Designing a minibinder against NrdR

The binder covers a mostly helical surface of NrdR, a transcriptional repressor from Geobacter sulfurreducens, where nonpolar side chains lie beside a cluster of charged ones. Our 74-residue minibinder meets this surface with its first two helices and the loop between them.

The target sequence: MKCPFCGQLDSKVVDSRPDKGGAAIRRRRECESCGKRFTTHERIEEVLPLVLKKDGRREPFDRLKLIAGIQKACEKRQVSRETIERLVDRLEARLPELGEKEVPSTTIGEWVMTELHDIDEVAYVRFASVYRSFKDVNEFMSELQDLLKK

The starting binder: SRLARRMEPLLLELMRWAAEDPDEPGSLHFLRLIVTALAEVMPGNPAYQELYRRVEEQPERMVEYVREFLARYD

Backbone model:
């Protein structure tokens, strides 16, 4: 593993601990060339489908980009970062199960909205406004009415 | 109605949120939907009707009108 300080490949592990939830291993490494320490996270590599954007472009699934979009929808809401990360973990785990080479971004958006519906009503509608592109007030009002039915 | 009373605070919260970043793609369209929906949900509220009327007359000034409206309800 390349040292971020001197660029040499020789390092040793001086501590290993599982992250909360056990999905990754946090490792403290020491460079054998310069002696400086740095932290790495080891995760199982998964083959994820490409994301098909609305304009027809294909891009790799970007976990951090999805978290950032959900965080924006949850701005000033009582939704913890941990809740958002667990939501994305569940969605990321579903992607390989599809068995498809591609997934529409709208499918990912619908999965996020399903999760947010049970977490925070405002965050749900904020996120939906980006992903559904409501055509008119009637479509918008119908969605709000369905959300508020209980 | 009970549904209208639940929808009103949600629509106001969405209006505040959409008005904070009007340059995001789709925000102006969404903001106009919110203004229209408030006027429909609360047809007897003169402040919502006036906001709707101003936006319909001069849509290019919608963000200005919405921000003026929200400043009164701070």
């Amino acid at each position: 593993m390349k040292c971020p300080f001197c660029g040499q490949l020789d390092s040793k592990v001086v501590d290993s601990r599982p992250d909360k939830g056990g999905a990754a291993i946090r490792r403290r490494r020491e460079c054998e060339s310069c002696g400086k320490r740095f932290t790495t996270h080891e995760r199982i590599e998964e083959v994820l489908p490409l994301v098909l954007k609305k304009d027809g472009r294909r891009e790799p699934f970007d976990r951090l980009k999805l978290i950032a979009g959900i965080q924006k929808a949850c701005e000033k809401r009582q939704v913890s970062r941990e809740t958002i990360e667990r939501l994305v973990d569940r969605l990321e785990a579903r992607l390989p199960e599809l068995g498809e080479k591609e997934v529409p971004s709208t499918t990912i958006g619908e999965w996020v909205m399903t999760e947010l519906h049970d977490i925070d009503e405002v965050a749900y509608v904020r996120f939906a406004s980006v992903y559904r592109s409501f055509k008119d007030v009637n479509e918008f009002m119908s969605e709000l009415q369905d959300l508020l039915k209980k | 109605s009970r549904l209208a009373r639940r929808m009103e605070p949600l629509l106001l919260e969405l209006m505040r949120w959409a008005a904070e970043d009007p340059d995001e793609p789709g925000s102006l369209h969404f903001l106009r939907l919110i203004v229209t929906a408030l006027a429909e949900v609360m047809p007897g509220n003169p402040a919502y009707q006036e906001l709707y009327r101003r936006v319909e007359e001069q849509p290019e000034r919608m963000v200005e009108y919405v921000r003026e409206f929200l400043a009164r309800y701070d």

Every structure and every effect on binding here comes from computation, not from experiment. Mutations are always in the binder, and each variant is compared with the baseline, the best design so far.

Binder W17 rests against target R126, binder H29 hydrogen-bonds to the backbone of target F134, and binder V41 touches target M141. Does combining W17H, H29P and V41D improve predicted binding? No, it makes it worse. H17 hydrogen-bonds to target R126 and touches R77, but P29 has no stable contact, and D41 sets a charge against target M141. The smaller ring, the proline in a helix and the charge on a nonpolar surface could each contribute.

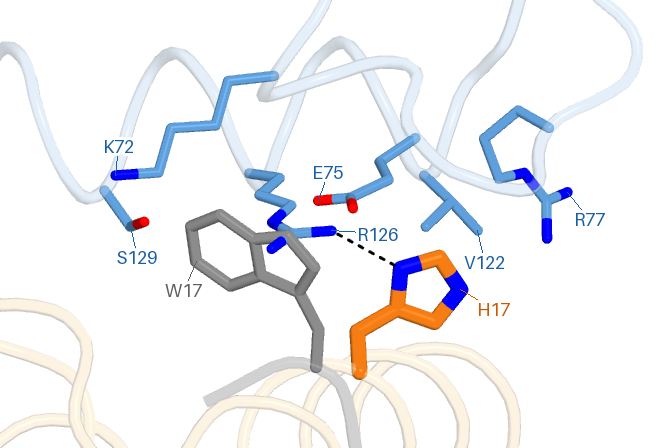
W17H, with the old side chain in gray, the new in orange, and target residues including R77 and R126 in blue. Only one of the repeated predictions is pictured each time, with dashes for its possible hydrogen bonds; the discussion ignores those that don't recur across predictions.

Binder L3 lies against target Q145 and L148, while binder S27 has no lasting contact. What do L3M and S27N do to the modelled interaction? They tighten it slightly, and both enter the baseline. M3 touches the same partners and N27 still has none, so the contacts leave the gain unexplained.

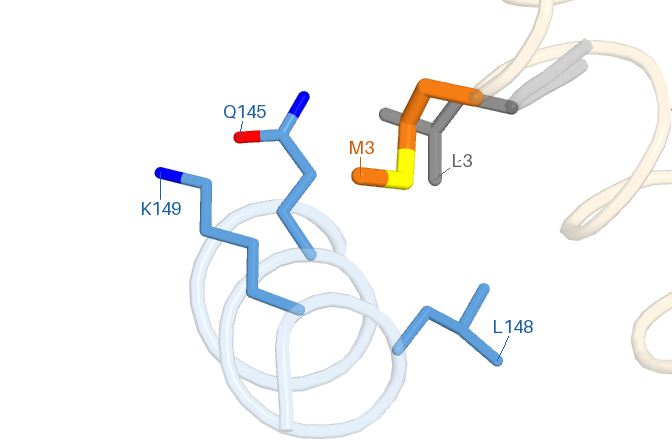
L3M beside target Q145, L148 and K149.

On the binder's second helix, L33 sits against target D136, V137 and F140. Would you expect L33F to keep, gain or lose binding? It is predicted to lose binding. The ring reaches target F134, but binder H29 loses its hydrogen bond to that residue, and binder A37 leaves target F140. The extra bulk may displace its neighbors.

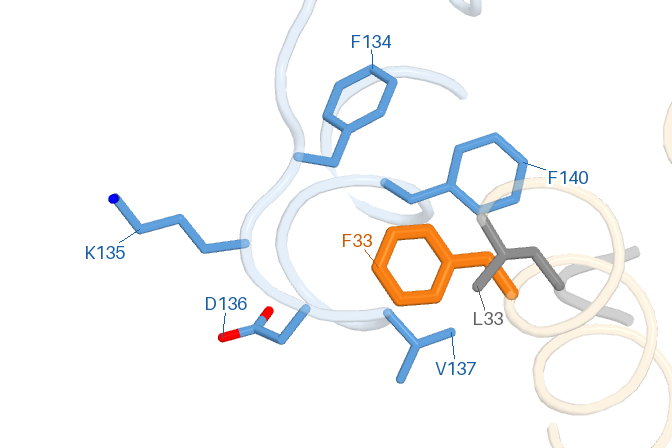
L33F with target F134, D136, V137 and F140.

Binder W17 leans on target R126, and binder A37 on target F140 and M141. A quick check on W17D with A37I: gain, loss or wash? A large predicted loss. No reliable bound arrangement emerges, so we have no new contacts to read. Removing the aromatic ring and crowding the alanine's site are both plausible causes.

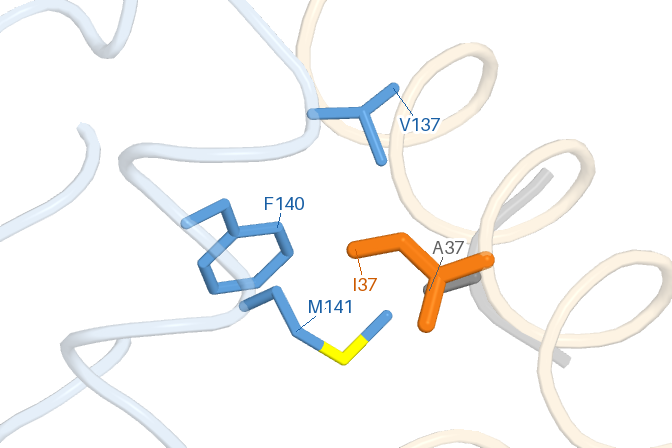
A37I near target V137, F140 and M141.

On the first helix, binder L10 touches target V122. Does L10I improve predicted binding? No, it is roughly neutral, and the baseline stands. Isoleucine contacts target L144 and L148 instead, apparently trading one nonpolar patch for another of similar worth.

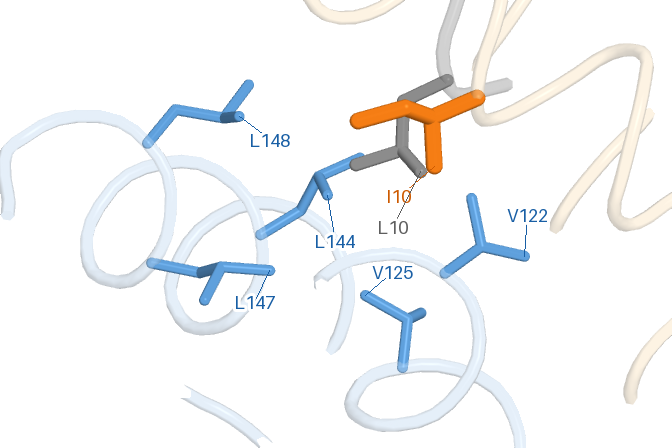
L10I among target V122, V125, L144 and L148.

Now pair that mutation beside target V122 with one at binder E40, which only grazes target V137. What do L10I and E40R do to the interaction? Nothing notable in the prediction, and neither is kept. I10 touches target E121, V122, L144 and L148, while R40 hydrogen-bonds to target N138 and lies against M141. Packing lost by binder M7 and E13 may offset these additions.

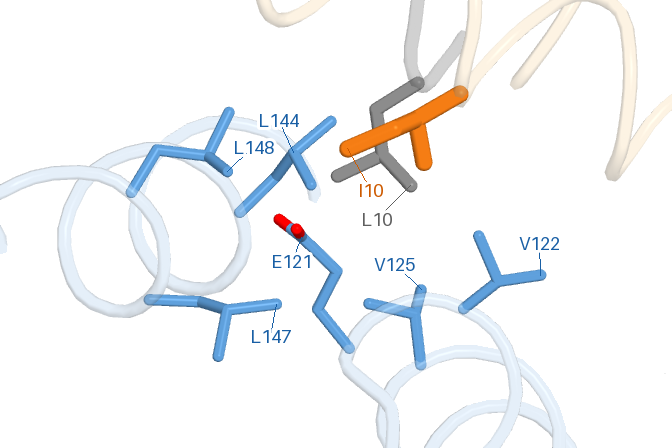
L10I with target E121, V122, L144 and L148.

Binder M3 touches target Q145 and L148, binder E13 forms salt bridges with target R77 and R126, and binder T36 meets target V137. Should a variant with M3Y, E13S and T36V keep, gain or lose binding? It is expected to keep it, leaving the baseline unchanged. Y3 lies on target L148 and K149, V36 stays on V137, and S13 scarcely reaches the target. Either those salt bridges matter little or the other mutations compensate.

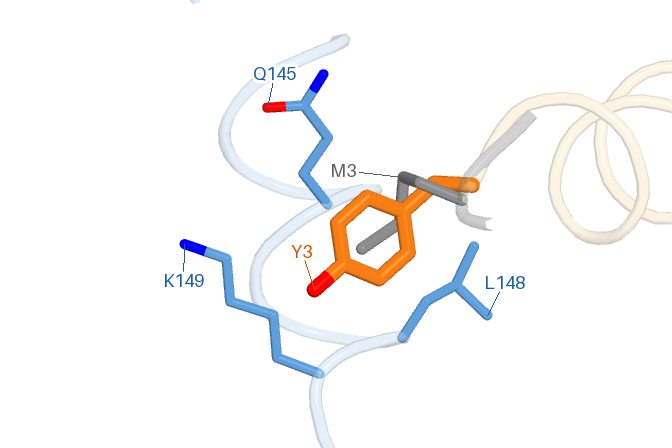
M3Y beside target Q145, L148 and K149.

Binder L14, on the first helix, rests on target V125. Is L14N a gain, a loss or a wash? A slight computed gain, and N14 joins the baseline. It still touches V125, while binder F30 gains contact with target V125 and R126, and binder L10 with target E121. A compact amide may suit this border between nonpolar and charged surface, letting its neighbors settle closer.

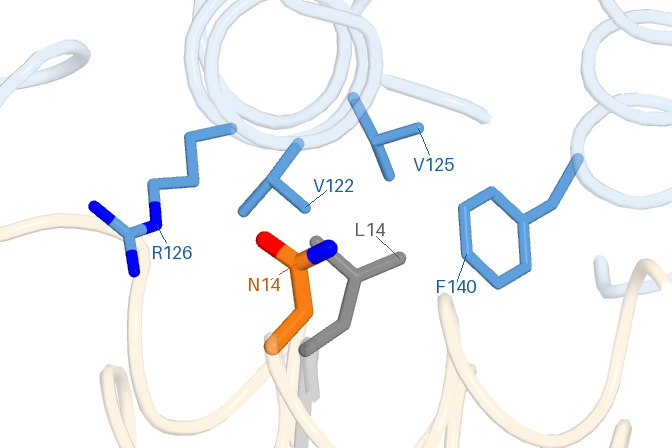
L14N with target V122, V125, R126 and F140.

Binder M3 meets target Q145 and L148, binder R6 bonds to target E121 and the backbone of L148, and binder N14 touches target V125. Do M3I, R6M and N14Y improve predicted binding? No, they make it far worse. Y14 reaches target V125, R126 and L144, but I3 hardly makes contact and M6 keeps only the packing on L148. Binder L10 also leaves target E121 and V122. Lost polar bonds and crowding by the ring may both be involved.

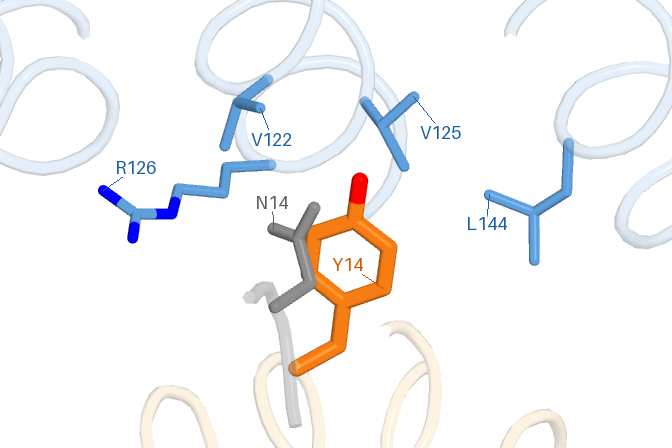
N14Y among target V122, V125, R126 and L144.

Binder W17 lies against target K72 and R126. In the binder's loop, D21 forms a salt bridge with that lysine and E24 touches it. What do W17E, D21Q and E24Y do to the modelled interaction? They loosen it greatly, and the binder can no longer be placed with confidence. Disturbing these neighbors together probably undermines the hold on the charged patch, though we cannot divide the blame.

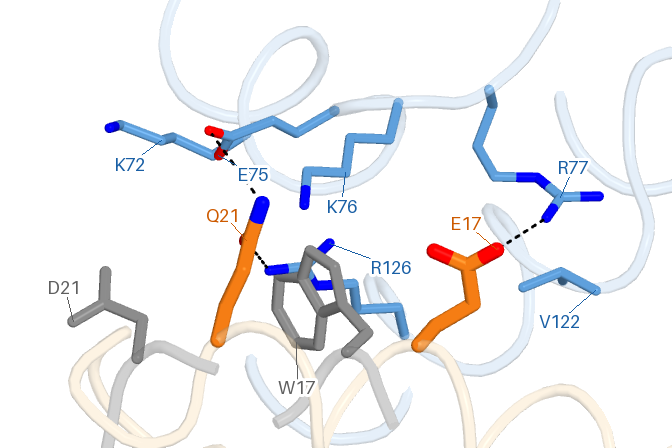
W17E and D21Q near target K72, E75, K76 and R126.

Binder N14 contacts target V125, whereas binder N27 and G44 have no steady partners on the target. Do you expect N14T, N27S and G44D to keep, gain or lose binding? The prediction is a loss. T14 only brushes target V122 and V125, S27 and D44 remain unengaged, and binder F30 leaves target R126. Threonine, branched near the backbone, may fit poorly, but its effect is not isolated.

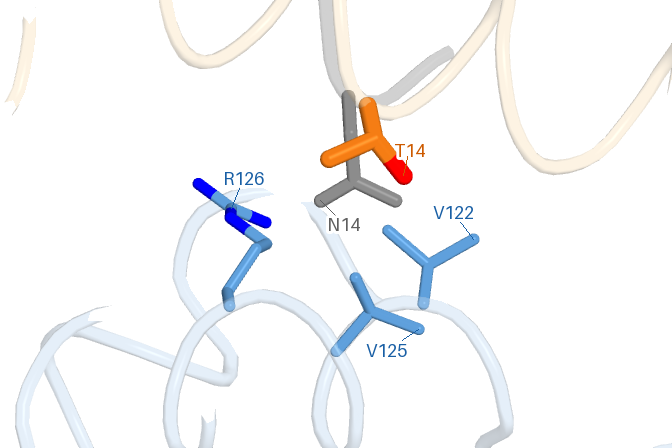
N14T beside target V122, V125 and R126.

Recall that binder R6 holds target E121 and L148, binder N14 touches target V125, and binder A37 meets target F140 and M141. R6L, N14F and A37M: gain, loss or wash? A predicted loss. F14 spreads across target V122, V125, R126, F140 and L144, and M37 adds target V137. Yet L6 cannot make arginine's polar bonds, and binder L10 parts from target E121 and V122. The added bulk seems not to repay what is lost.

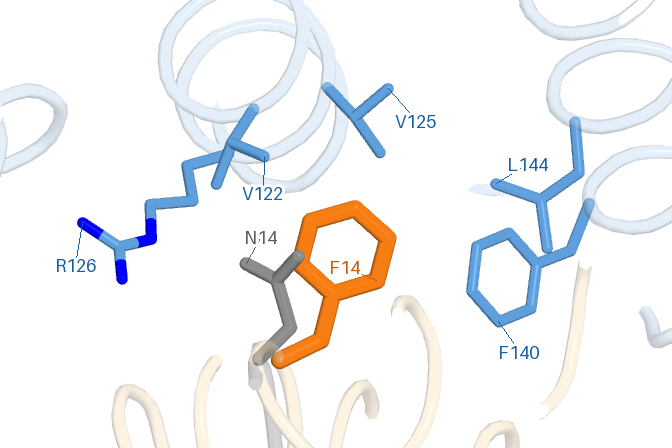
N14F with target V122, V125, R126, F140 and L144.

With binder M3 on target Q145 and L148, and binder N14 on target V125, does restoring the original leucines through M3L and N14L improve predicted binding? No, it worsens it. Both leucines keep those partners, but binder L10 loses target E121 and V122, and binder F30 loses target V125. This fits the idea that position 14 acts partly through its neighbors.

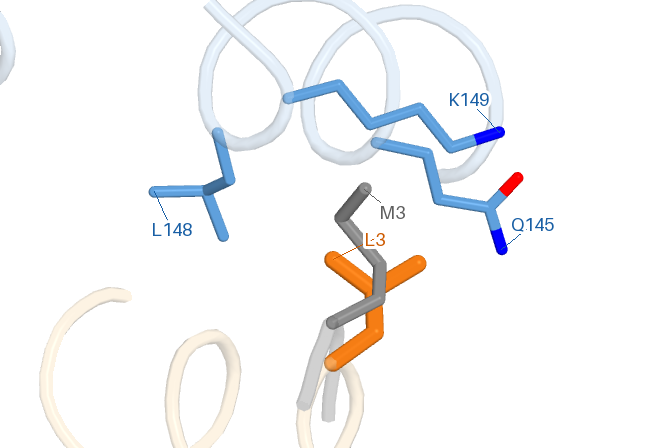
M3L beside target Q145, L148 and K149.

Binder L10 touches target E121, V122 and L148, binder D21 pairs with target K72, and binder E40 skims target V137, N138 and M141. What do L10I, D21R and E40R do to the interaction? They are predicted to tighten it, and all three enter the baseline. I10 adds target V125, R21 forms a salt bridge with target E75 despite the nearby positive K76, and R40 hydrogen-bonds to target N138 while lying along V137 and M141. Binder N14 now bonds to the backbone of target V122. Since L10I with E40R was neutral earlier, D21R is a tempting explanation, but that baseline lacked N14, so the credit stays with the combination.

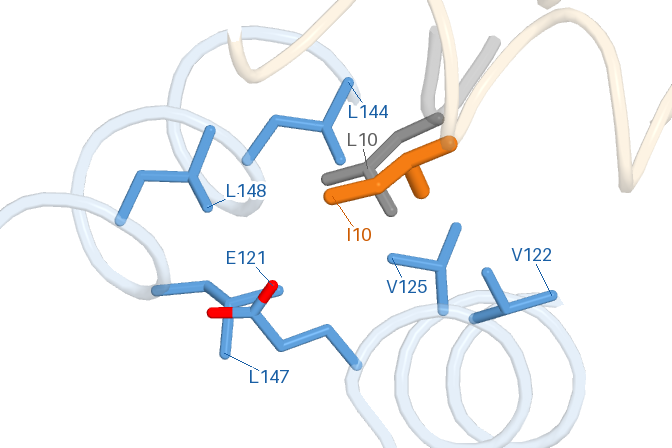
L10I among target E121, V122, V125 and L148.

Binder W17 now hydrogen-bonds to target E75 and rests on R126. Will W17E alone keep, gain or lose binding? It is expected to lose binding. E17 still touches R126 and forms a salt bridge with target K76, but sits near the negative E75, and binder I10 and N14 lose their hold on target V122. Repulsion and the missing ring probably outweigh the new bridge.

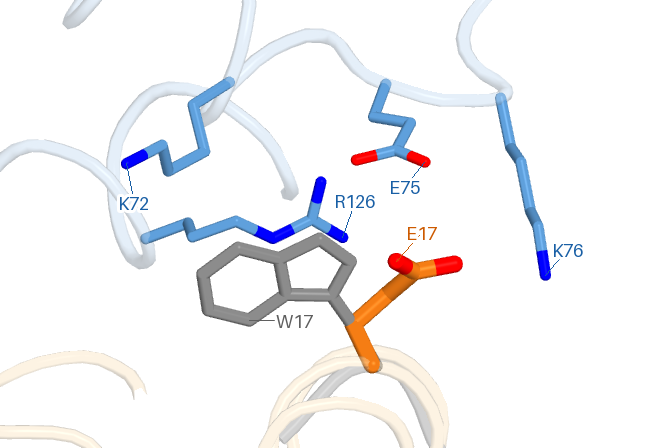
W17E with target K72, E75, K76 and R126.

Binder L11 nestles against target F140 and L144, and binder E20 forms a salt bridge with target K76. A quick check on L11V with E20D: gain, loss or wash? A computed loss. V11 keeps only L144, D20 has no steady partner, and binder R6 and E13 lose salt bridges to target E121 and R77. Both new side chains are shorter, so lost reach at either site could be responsible.

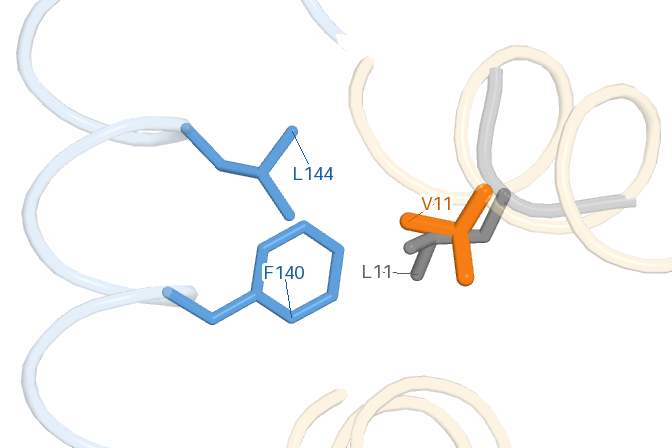
L11V beside target F140 and L144.

Does E20D alone, shortening the partner of target K76, improve predicted binding? No, it is roughly neutral, and E20 stays. The salt bridge disappears, as does the hydrogen bond from binder W17 to target E75, at little apparent cost. That points to L11V, alone or in combination, as the source of the previous loss.

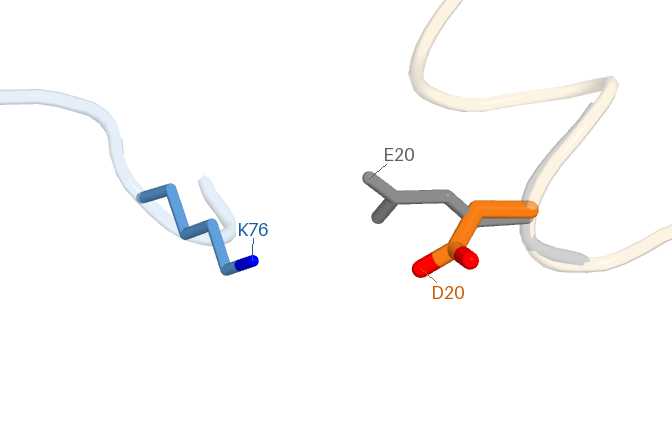
E20D near target K76.

Binder N14 hydrogen-bonds to target R126 and the backbone of V122, while binder W17 engages target E75 and R126. What do N14Q and W17N do to the modelled interaction? They loosen it severely, leaving no trustworthy picture of the complex. The longer amide may miss its bonds just as the tryptophan's broad surface is removed.

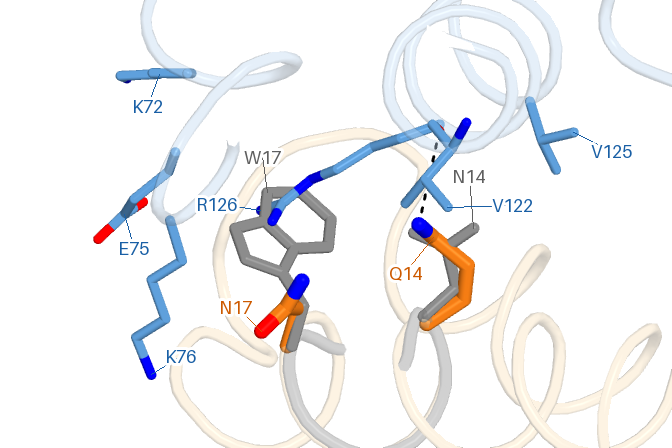
N14Q and W17N with target E75, V122, V125 and R126.

The best design overall carries L3M, L10I, L14N, D21R, S27N and E40R. It is predicted to bind far better than the start, with moderate confidence in the modelled interface.

Its sequence: SRMARRMEPILLENMRWAAERPDEPGNLHFLRLIVTALARVMPGNPAYQELYRRVEEQPERMVEYVREFLARYD

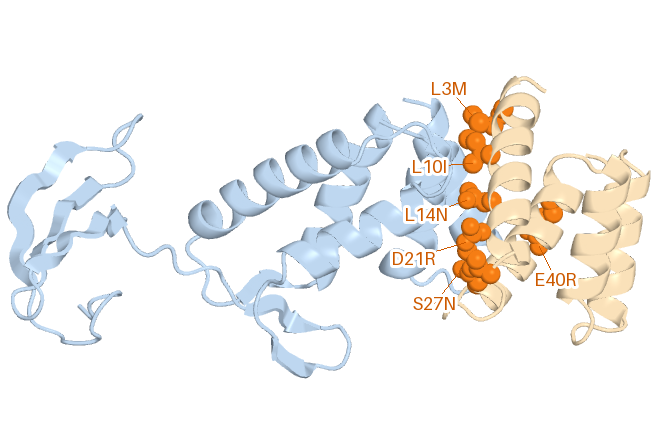
The final complex, with the target in pale blue, the binder in pale orange, and side chains that differ from the start as orange spheres.

So what does this target want? The predictions favor a nonpolar core, with binder M7, I10, L11, F30, L33, I34 and A37 covering target V122, V125, V137, F140, M141, L144 and L148. Fit seems to matter more than size: leucine does better than phenylalanine at binder position 33, and probably better than valine at 11. Variants that enlarge A37 fare worse, though always alongside other mutations.

Near target R126, the predictions favor tryptophan at binder position 17 and a compact, hydrogen-bonding asparagine at 14. Around the rim, they favor keeping binder R6 against target E121 and, together with I10, placing arginines at 21 and 40 toward target E75 and N138. The salt bridge from binder E20 appears dispensable. They argue against smaller polar or acidic residues at 17, and, less directly, against aromatic bulk at 14, where new contacts come with the loss of those made by neighbors.